The target is a four-helix bundle copper-binding protein from Pseudomonadota.

Target sequence: MPGVRQTAALQGCIVDCLECYSLCKQEAMNRCLEAGGPHVRPDHFRLMDDCAGICRTAADFMLSSSSFYPKVCAVCAEICDACAQSCEDIGGMDDCARACRGCAQSCRRLELPPSRGQRFG

Starting nanobody, numbered sequentially along the chain: QVQLVESGGGMVQPGGSLRLSCAASGFTGRVSLESWVRRAPGKGPEWVSYIIDGFGIIDYADSVKGRFTISRDNAKNTLYLQMNSLKPEDTALYYCARFPSKYHEDGLDIWGQGTQVTVSS

Predicted complex (target, then binder):
Amino acid sequence: MPGVRQTAALQGCIVDCLECYSLCKQEAMNRCLEAGGPHVRPDHFRLMDDCAGICRTAADFMLSSSSFYPKVCAVCAEICDACAQSCEDIGGMDDCARACRGCAQSCRRLELPPSRGQRFG
Amino acid sequence: QVQLVESGGGMVQPGGSLRLSCAASGFTGRVSLESWVRRAPGKGPEWVSYIIDGFGIIDYADSVKGRFTISRDNAKNTLYLQMNSLKPEDTALYYCARFPSKYHEDGLDIWGQGTQVTVSS
Repeated sequence: MPGVRQTAALQGCIVDCLECYSLCKQEAMNRCLEAGGPHVRPDHFRLMDDCAGICRTAADFMLSSSSFYPKVCAVCAEICDACAQSCEDIGGMDDCARACRGCAQSCRRLELPPSRGQRFG
Repeated sequence: QVQLVESGGGMVQPGGSLRLSCAASGFTGRVSLESWVRRAPGKGPEWVSYIIDGFGIIDYADSVKGRFTISRDNAKNTLYLQMNSLKPEDTALYYCARFPSKYHEDGLDIWGQGTQVTVSS
């Protein structure tokens, strides 16, 4: 049916991904760089960058109605959880951790294998 | 106390124009998706258009592309839908909705009460 591709769950996930992308990018390139120390440890900083990148990509795939968005959302959820964990371990990054956890949750609601016969909008 | 209030509906002849407004109160400027959804007599809901503030992302249902324009006035916290070249099949109750990110509001959908648009000779 026309319009199914823009369901509330899909629209919510797009918003969550764009929020997470924006926050992670801004925090990594500003607050983390300025704070130094554990905030710029290579493993943490790469996760922040990975999270920002995958969230932007997941949003793009959902916005384009790509049949591959469930697989991209599955990867996005995993990376967001890892990034949230890294933020929690460092401390003082509660905003990022919360955004990543919320995004992962939304992405998991949309991760369906293409071989299940699910119709995409 | 978040509320959405639609206005601007009415009766118009085919080929005419209307501008719908959706005034919001109680929102802060965070990433959110704002949407117009319509329900025609005897039919289920159909999304019409959405905008994601801050990212310049706008989309329309195929049935309204080229005729409807969504826009937002951030100073007035108001969403608009300019409807041109109206057709009888555009007759519907038009709702605005807001989908904030889970980071800020648990992703709770917020809907207006609707404004009626009737296109008839």

All structures and binding outcomes here are computed predictions, not measurements.

## Design 1: Ser101Phe/Lys102Glu/Tyr103Phe

Three CDR3 residues change together. Ser101 lies against target Glu19, Lys102 forms a salt bridge with target Asp16, and Tyr103 contacts target Glu19, Leu23, Asp95, Arg98 and Ala99. Predicted binding trails that of the starting nanobody, which remains the working design. No reliable complex emerges. Glutamate may be repelled by target Asp16, but the substitutions cannot be judged separately.

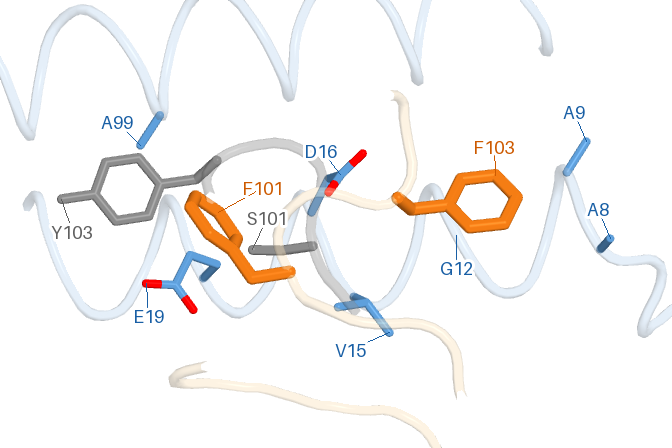
Tyr103Phe and Ser101Phe, overlaid on the earlier pose, with old side chains gray, new ones orange and target residues, including Val15, Asp16 and Glu19, blue. Each close-up shows one of several predicted models, with close polar atoms joined by dashes; some don't hold up in repeat predictions, and the text doesn't count them.

## Design 2: Tyr50Glu

Tyr50 in CDR2 rests against target Leu63. The variant's affinity is estimated to be lower than that of the working design. Its placement is uncertain, but a carboxylate is probably a poor partner for leucine.

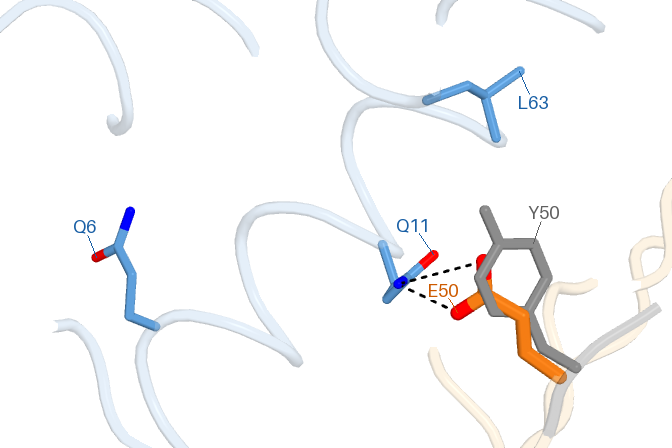
Tyr50Glu beside target Gln6, Gln11 and Leu63.

## Design 3: Phe55Val

Phe55, also in CDR2, packs against target Leu18 and Tyr21. The computed verdict on binding is unfavorable. No dependable pose is found; valine is hydrophobic too, but may be too short to cover this patch.

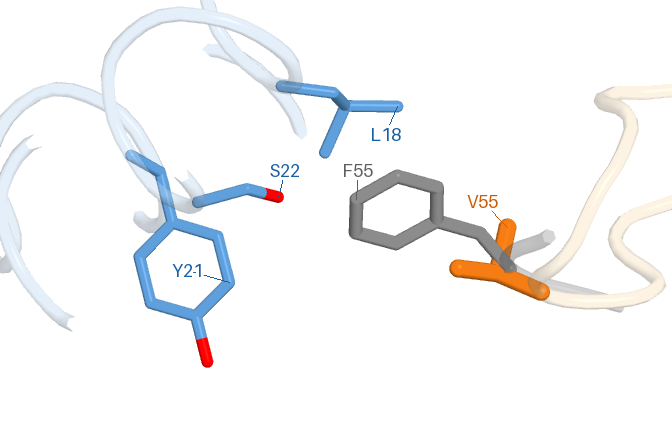
Phe55Val, overlaid on the earlier pose, with target Leu18, Tyr21 and Ser22.

## Design 4: Phe55Trp/Pro100Val/Ser101His

Binder Phe55 covers target Leu18 and Tyr21, Pro100 grazes target Val15, and Ser101 meets target Glu19. Modelling suggests that replacing all three hinders recognition of the target. The new contacts are unresolved, so crowding by the larger tryptophan or histidine is only a possibility.

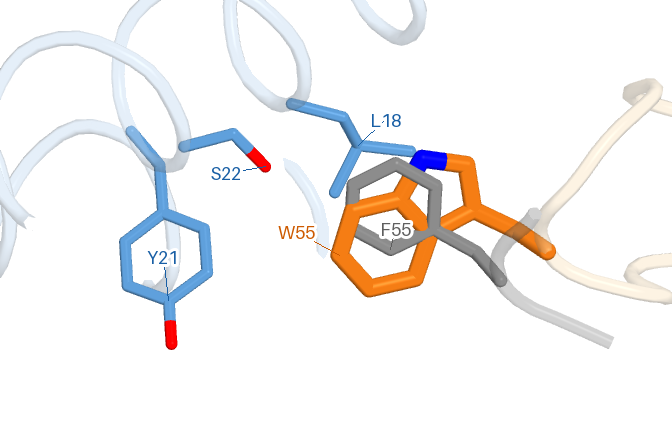
Phe55Trp near target Leu18, Tyr21 and Ser22.

## Design 5: Tyr50Pro/Pro100Asp/Tyr103Arg

Binder Tyr50 contacts target Leu63, Pro100 skims target Val15, and Tyr103 hydrogen-bonds to target Asp95. Modelled binding falls short of the working design's. The variant has no well-defined pose. Losing both aromatic rings may cost packing, and proline could distort the strand leading into CDR2.

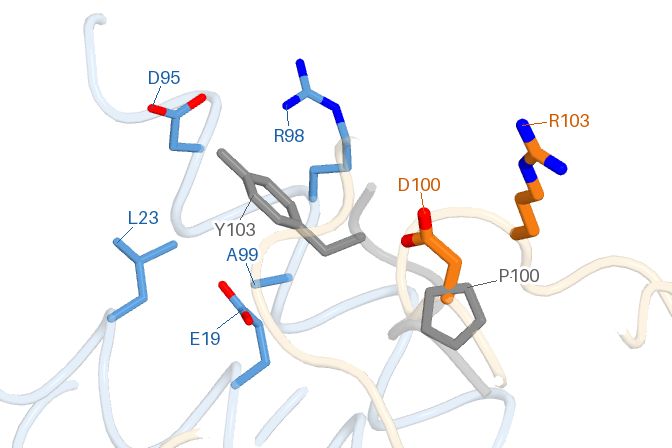
Tyr103Arg and Pro100Asp, overlaid on the earlier pose, with target Glu19, Leu23, Asp95 and Arg98.

## Design 6: Gly54Ala

Gly54 in CDR2 makes no lasting contact with the target. Affinity is estimated to be higher with alanine, and Gly54Ala enters the working design. Ala54 has no stable contact either, although binder Ser101 gains a hydrogen bond to target Glu19. Local contacts do not explain the gain; alanine may steady the loop carrying Phe55.

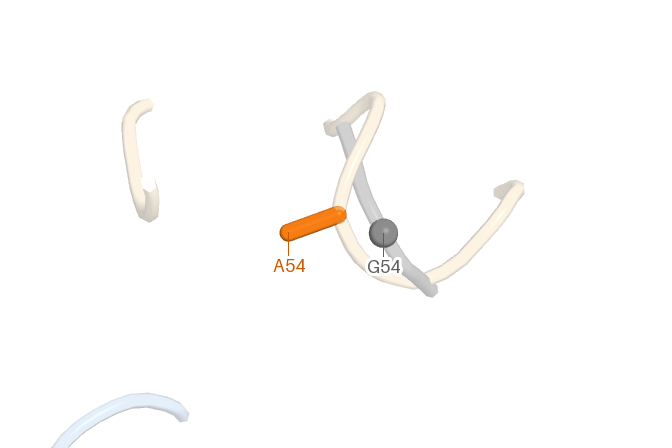
Gly54Ala, with no target residue near enough to draw.

## Design 7: Val31Asn/Tyr103Arg/His104Arg

These binder residues converge on target Glu19: Val31 of CDR1 and Tyr103 pack against it, and His104 hydrogen-bonds to it. The predicted effect on binding is strongly unfavorable. The variant cannot be placed reliably. Positive charge near target Glu19 and Asp95 apparently fails to make up for the original side chains.

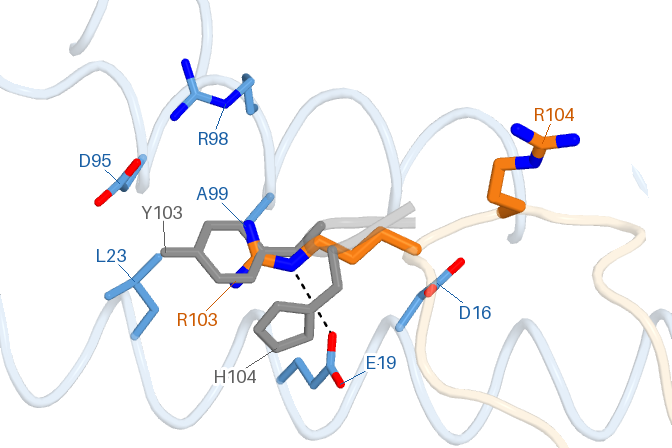
Tyr103Arg and His104Arg among target Asp16, Glu19, Asp95 and Arg98.

## Design 8: Ser101Pro

Binder Ser101 now touches target Val15 and Glu19, hydrogen-bonding to the latter. The model suggests that proline impairs recognition. Pro101 keeps the packing but lacks the hydrogen bond, while binder Tyr103 leaves target Asp95 and bonds to Glu19 instead. These lost interactions may account for the decline.

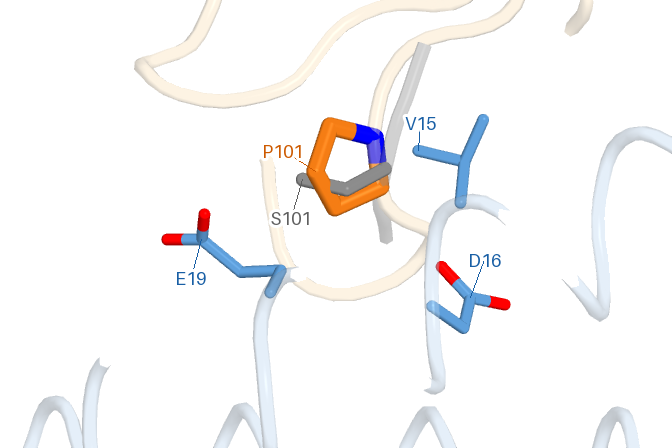
Ser101Pro against target Val15, Asp16 and Glu19.

## Design 9: Tyr103Gly

Binder Tyr103 spans two target helices, with Glu19 and Leu23 on one and Asp95, Arg98 and Ala99 on the other. Predicted binding is reduced after the substitution. Glycine only brushes the target, and binder Lys102 loses its salt bridge to target Asp16 and its contacts with Gly102 and Ser106. Binder Arg30 newly reaches target Glu19, evidently without compensating. The ring probably helps position the surrounding loop.

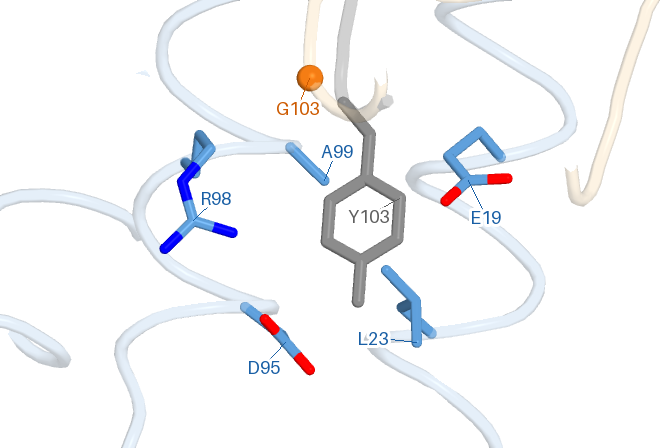
Tyr103Gly with target Glu19, Leu23, Asp95, Arg98 and Ala99.

## Design 10: Ser32Val/Phe99Gln/Tyr103Arg

Ser32 in CDR1 scarcely reaches target Val15, Phe99 in CDR3 rests on target Ala8 and Gln11, and Tyr103 bridges the two helices. Modelling indicates that this combination severely hinders recognition. No trustworthy pose results. Exchanging two aromatic residues for flexible polar ones plausibly removes important packing.

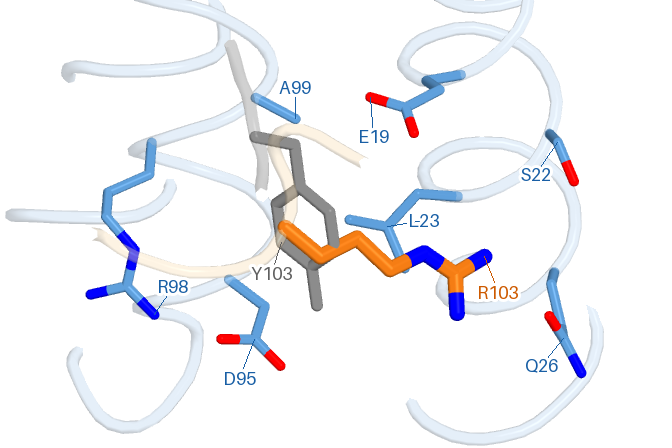
Tyr103Arg near target Glu19, Leu23, Gln26 and Asp95.

## Design 11: Phe55Arg/Phe99Tyr/Asp109Ser

Binder Phe55 sits on target Leu18 and Tyr21, and Phe99 on target Ala8 and Gln11, while Asp109 of CDR3 just reaches that alanine. Computed binding falls far behind that of the working design. The bound arrangement is uncertain. Arginine seems ill suited to a largely hydrophobic patch, though the other substitutions may contribute.

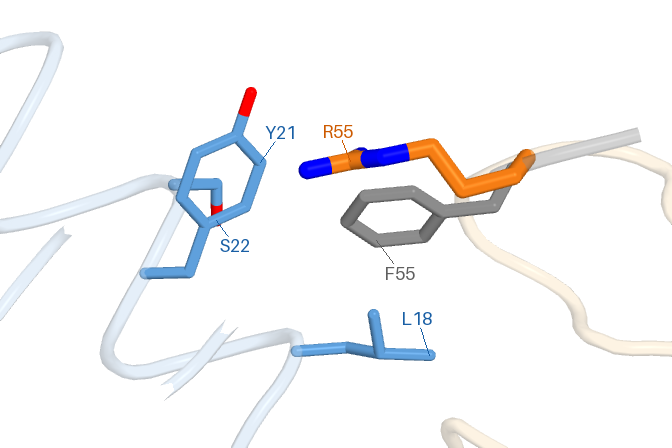
Phe55Arg, overlaid on the earlier pose, with target Leu18, Tyr21 and Ser22.

## Design 12: Phe99Ile

Here binder Phe99, which contacts target Ala8 and Gln11, changes alone. Estimated affinity exceeds that of the working design, and Phe99Ile is carried forward. Isoleucine touches the same residues, so the contacts offer no clear explanation; a compact branched side chain may simply fit the helix better.

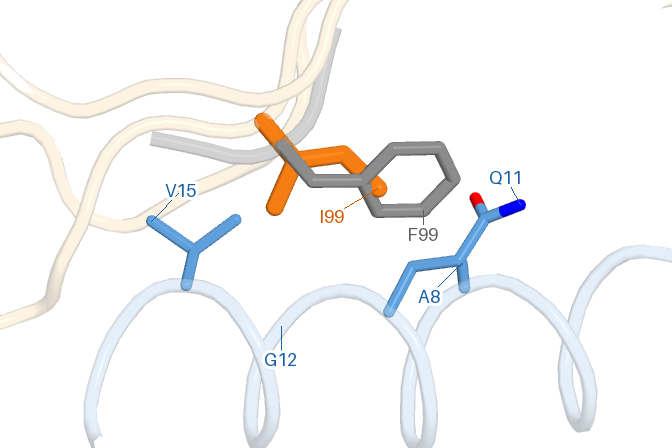
Phe99Ile beside target Ala8, Gln11, Gly12 and Val15.

## Design 13: Ser101Gly

Binder Ser101 lies against target Val15 and hydrogen-bonds to Glu19. The modelled verdict on binding is strongly unfavorable. Glycine makes only glancing contact, binder Ile99 parts from target Ala8, and binder Lys102 from target Gly102 and Gln105. Removing this small side chain appears to loosen CDR3 on both sides.

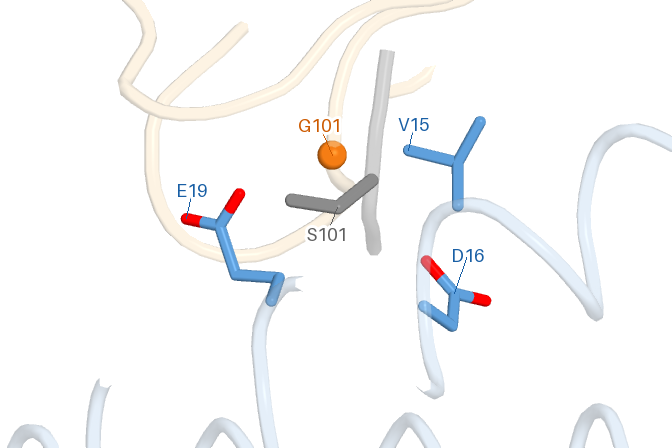
Ser101Gly with target Val15, Asp16 and Glu19.

## Design 14: Val31Tyr

Val31 in CDR1 leans on target Glu19. Binding is predicted to be greatly reduced with tyrosine. No convincing complex is obtained, but the ring may be too large for the space against the helix.

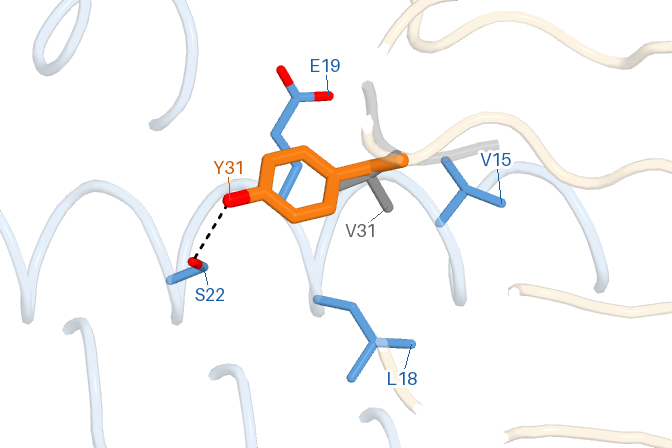
Val31Tyr near target Val15, Leu18, Glu19 and Ser22.

## Design 15: Pro100Gly

Pro100 in CDR3 makes only marginal contact with target Val15. The model suggests that glycine enhances recognition, and Pro100Gly joins the working design. Contact at this position remains marginal. Binder Ile99 gains packing against target Gly12, while Ser101 leaves target Val15 and His104 loses its hydrogen bond to target Glu19. A freer backbone may let the loop settle more favorably.

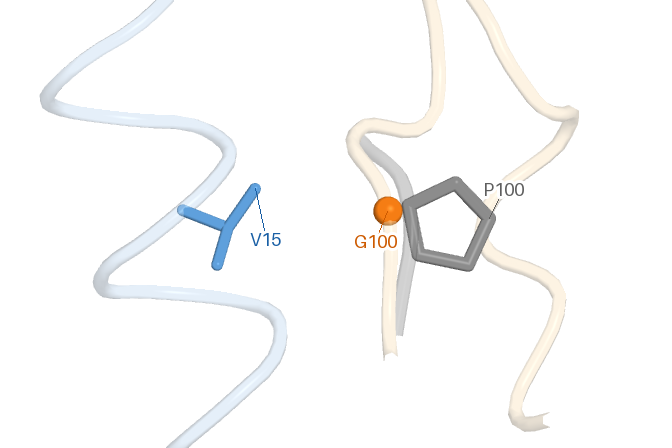
Pro100Gly beside target Val15.

## Design 16: Arg30Gly/Ser101Pro/Leu108Arg

Neither Arg30 in CDR1 nor Leu108 in CDR3 consistently touches the target, whereas Ser101 packs against target Glu19. Predicted binding surpasses that of the working design, and all three substitutions are kept.

Binder Arg108 lies against target Gly12, hydrogen-bonds to target Ser106 and takes over the Asp16 salt bridge from binder Lys102. Pro101 contacts target Val15 and Glu19, and Gly30 grazes that glutamate. Binder Val31 regains target Val15 and a backbone hydrogen bond to Glu19, while Phe55 reaches target Arg56.

Arg108 is a plausible source of the gain, but no variant isolates it. Proline, unfavorable alone in Design 8, may cost less now that Ser101 has no hydrogen bond to lose, or its cost may be outweighed.

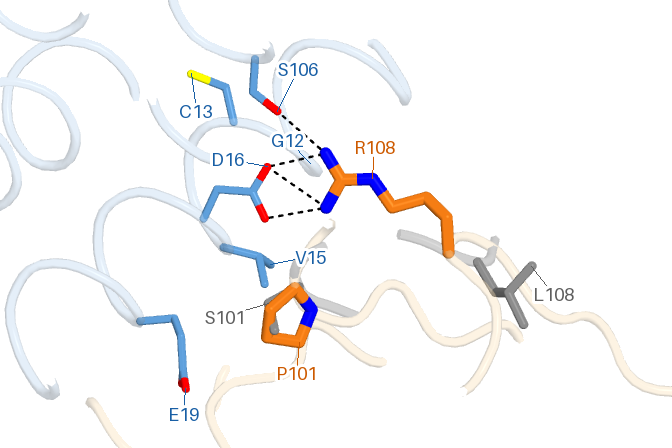
Ser101Pro and Leu108Arg with target Gly12, Val15, Asp16, Glu19 and Ser106.

## What the predictions favor

The best design overall is Arg30Gly/Gly54Ala/Phe99Ile/Pro100Gly/Ser101Pro/Leu108Arg. Its interface is modelled with confidence, and it is predicted to bind far better than the starting nanobody.

Final sequence: QVQLVESGGGMVQPGGSLRLSCAASGFTGGVSLESWVRRAPGKGPEWVSYIIDAFGIIDYADSVKGRFTISRDNAKNTLYLQMNSLKPEDTALYYCARIGPKYHEDGRDIWGQGTQVTVSS

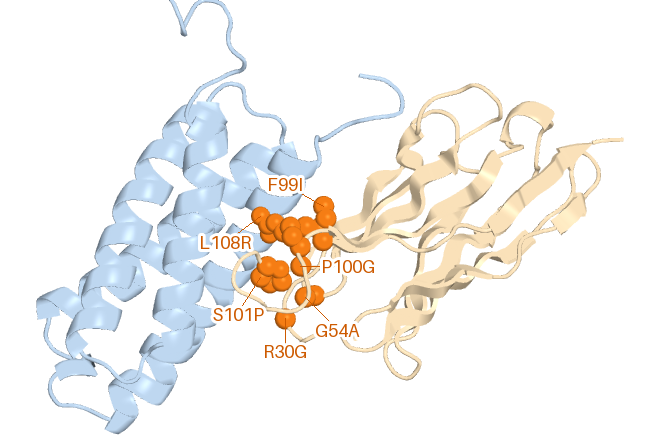
The final complex, with the target pale blue, the binder pale orange and side chains that differ from the start as orange spheres.

The predictions favor hydrophobic side chains of suitable size along the target helix running from Ala8 to Leu23. On the binder, these are a small valine at 31 against target Val15, Leu18 and Glu19, phenylalanine at 55 over target Leu18 and Tyr21, and isoleucine at 99 beside target Gln11. Binder Leu33, Tyr50, Ile52 and Ile57 extend the packing. Binder Asp59 and Asp62 form salt bridges with target Arg5, although their contribution is untested.

In CDR3, the favored arrangement keeps Tyr103 across the two helices, hydrogen-bonding to target Glu19, and places a positive side chain beside target Asp16, first Lys102 and finally Arg108. Loop positions with little contact also matter, with alanine preferred at 54 and glycine at 100.

The predictions disfavor a bulky ring at binder position 31, an acid at 50, a shortened side chain at 55, and glycine at 101 or 103. Every combination containing Arg103 also fares worse, although that substitution is never tested alone.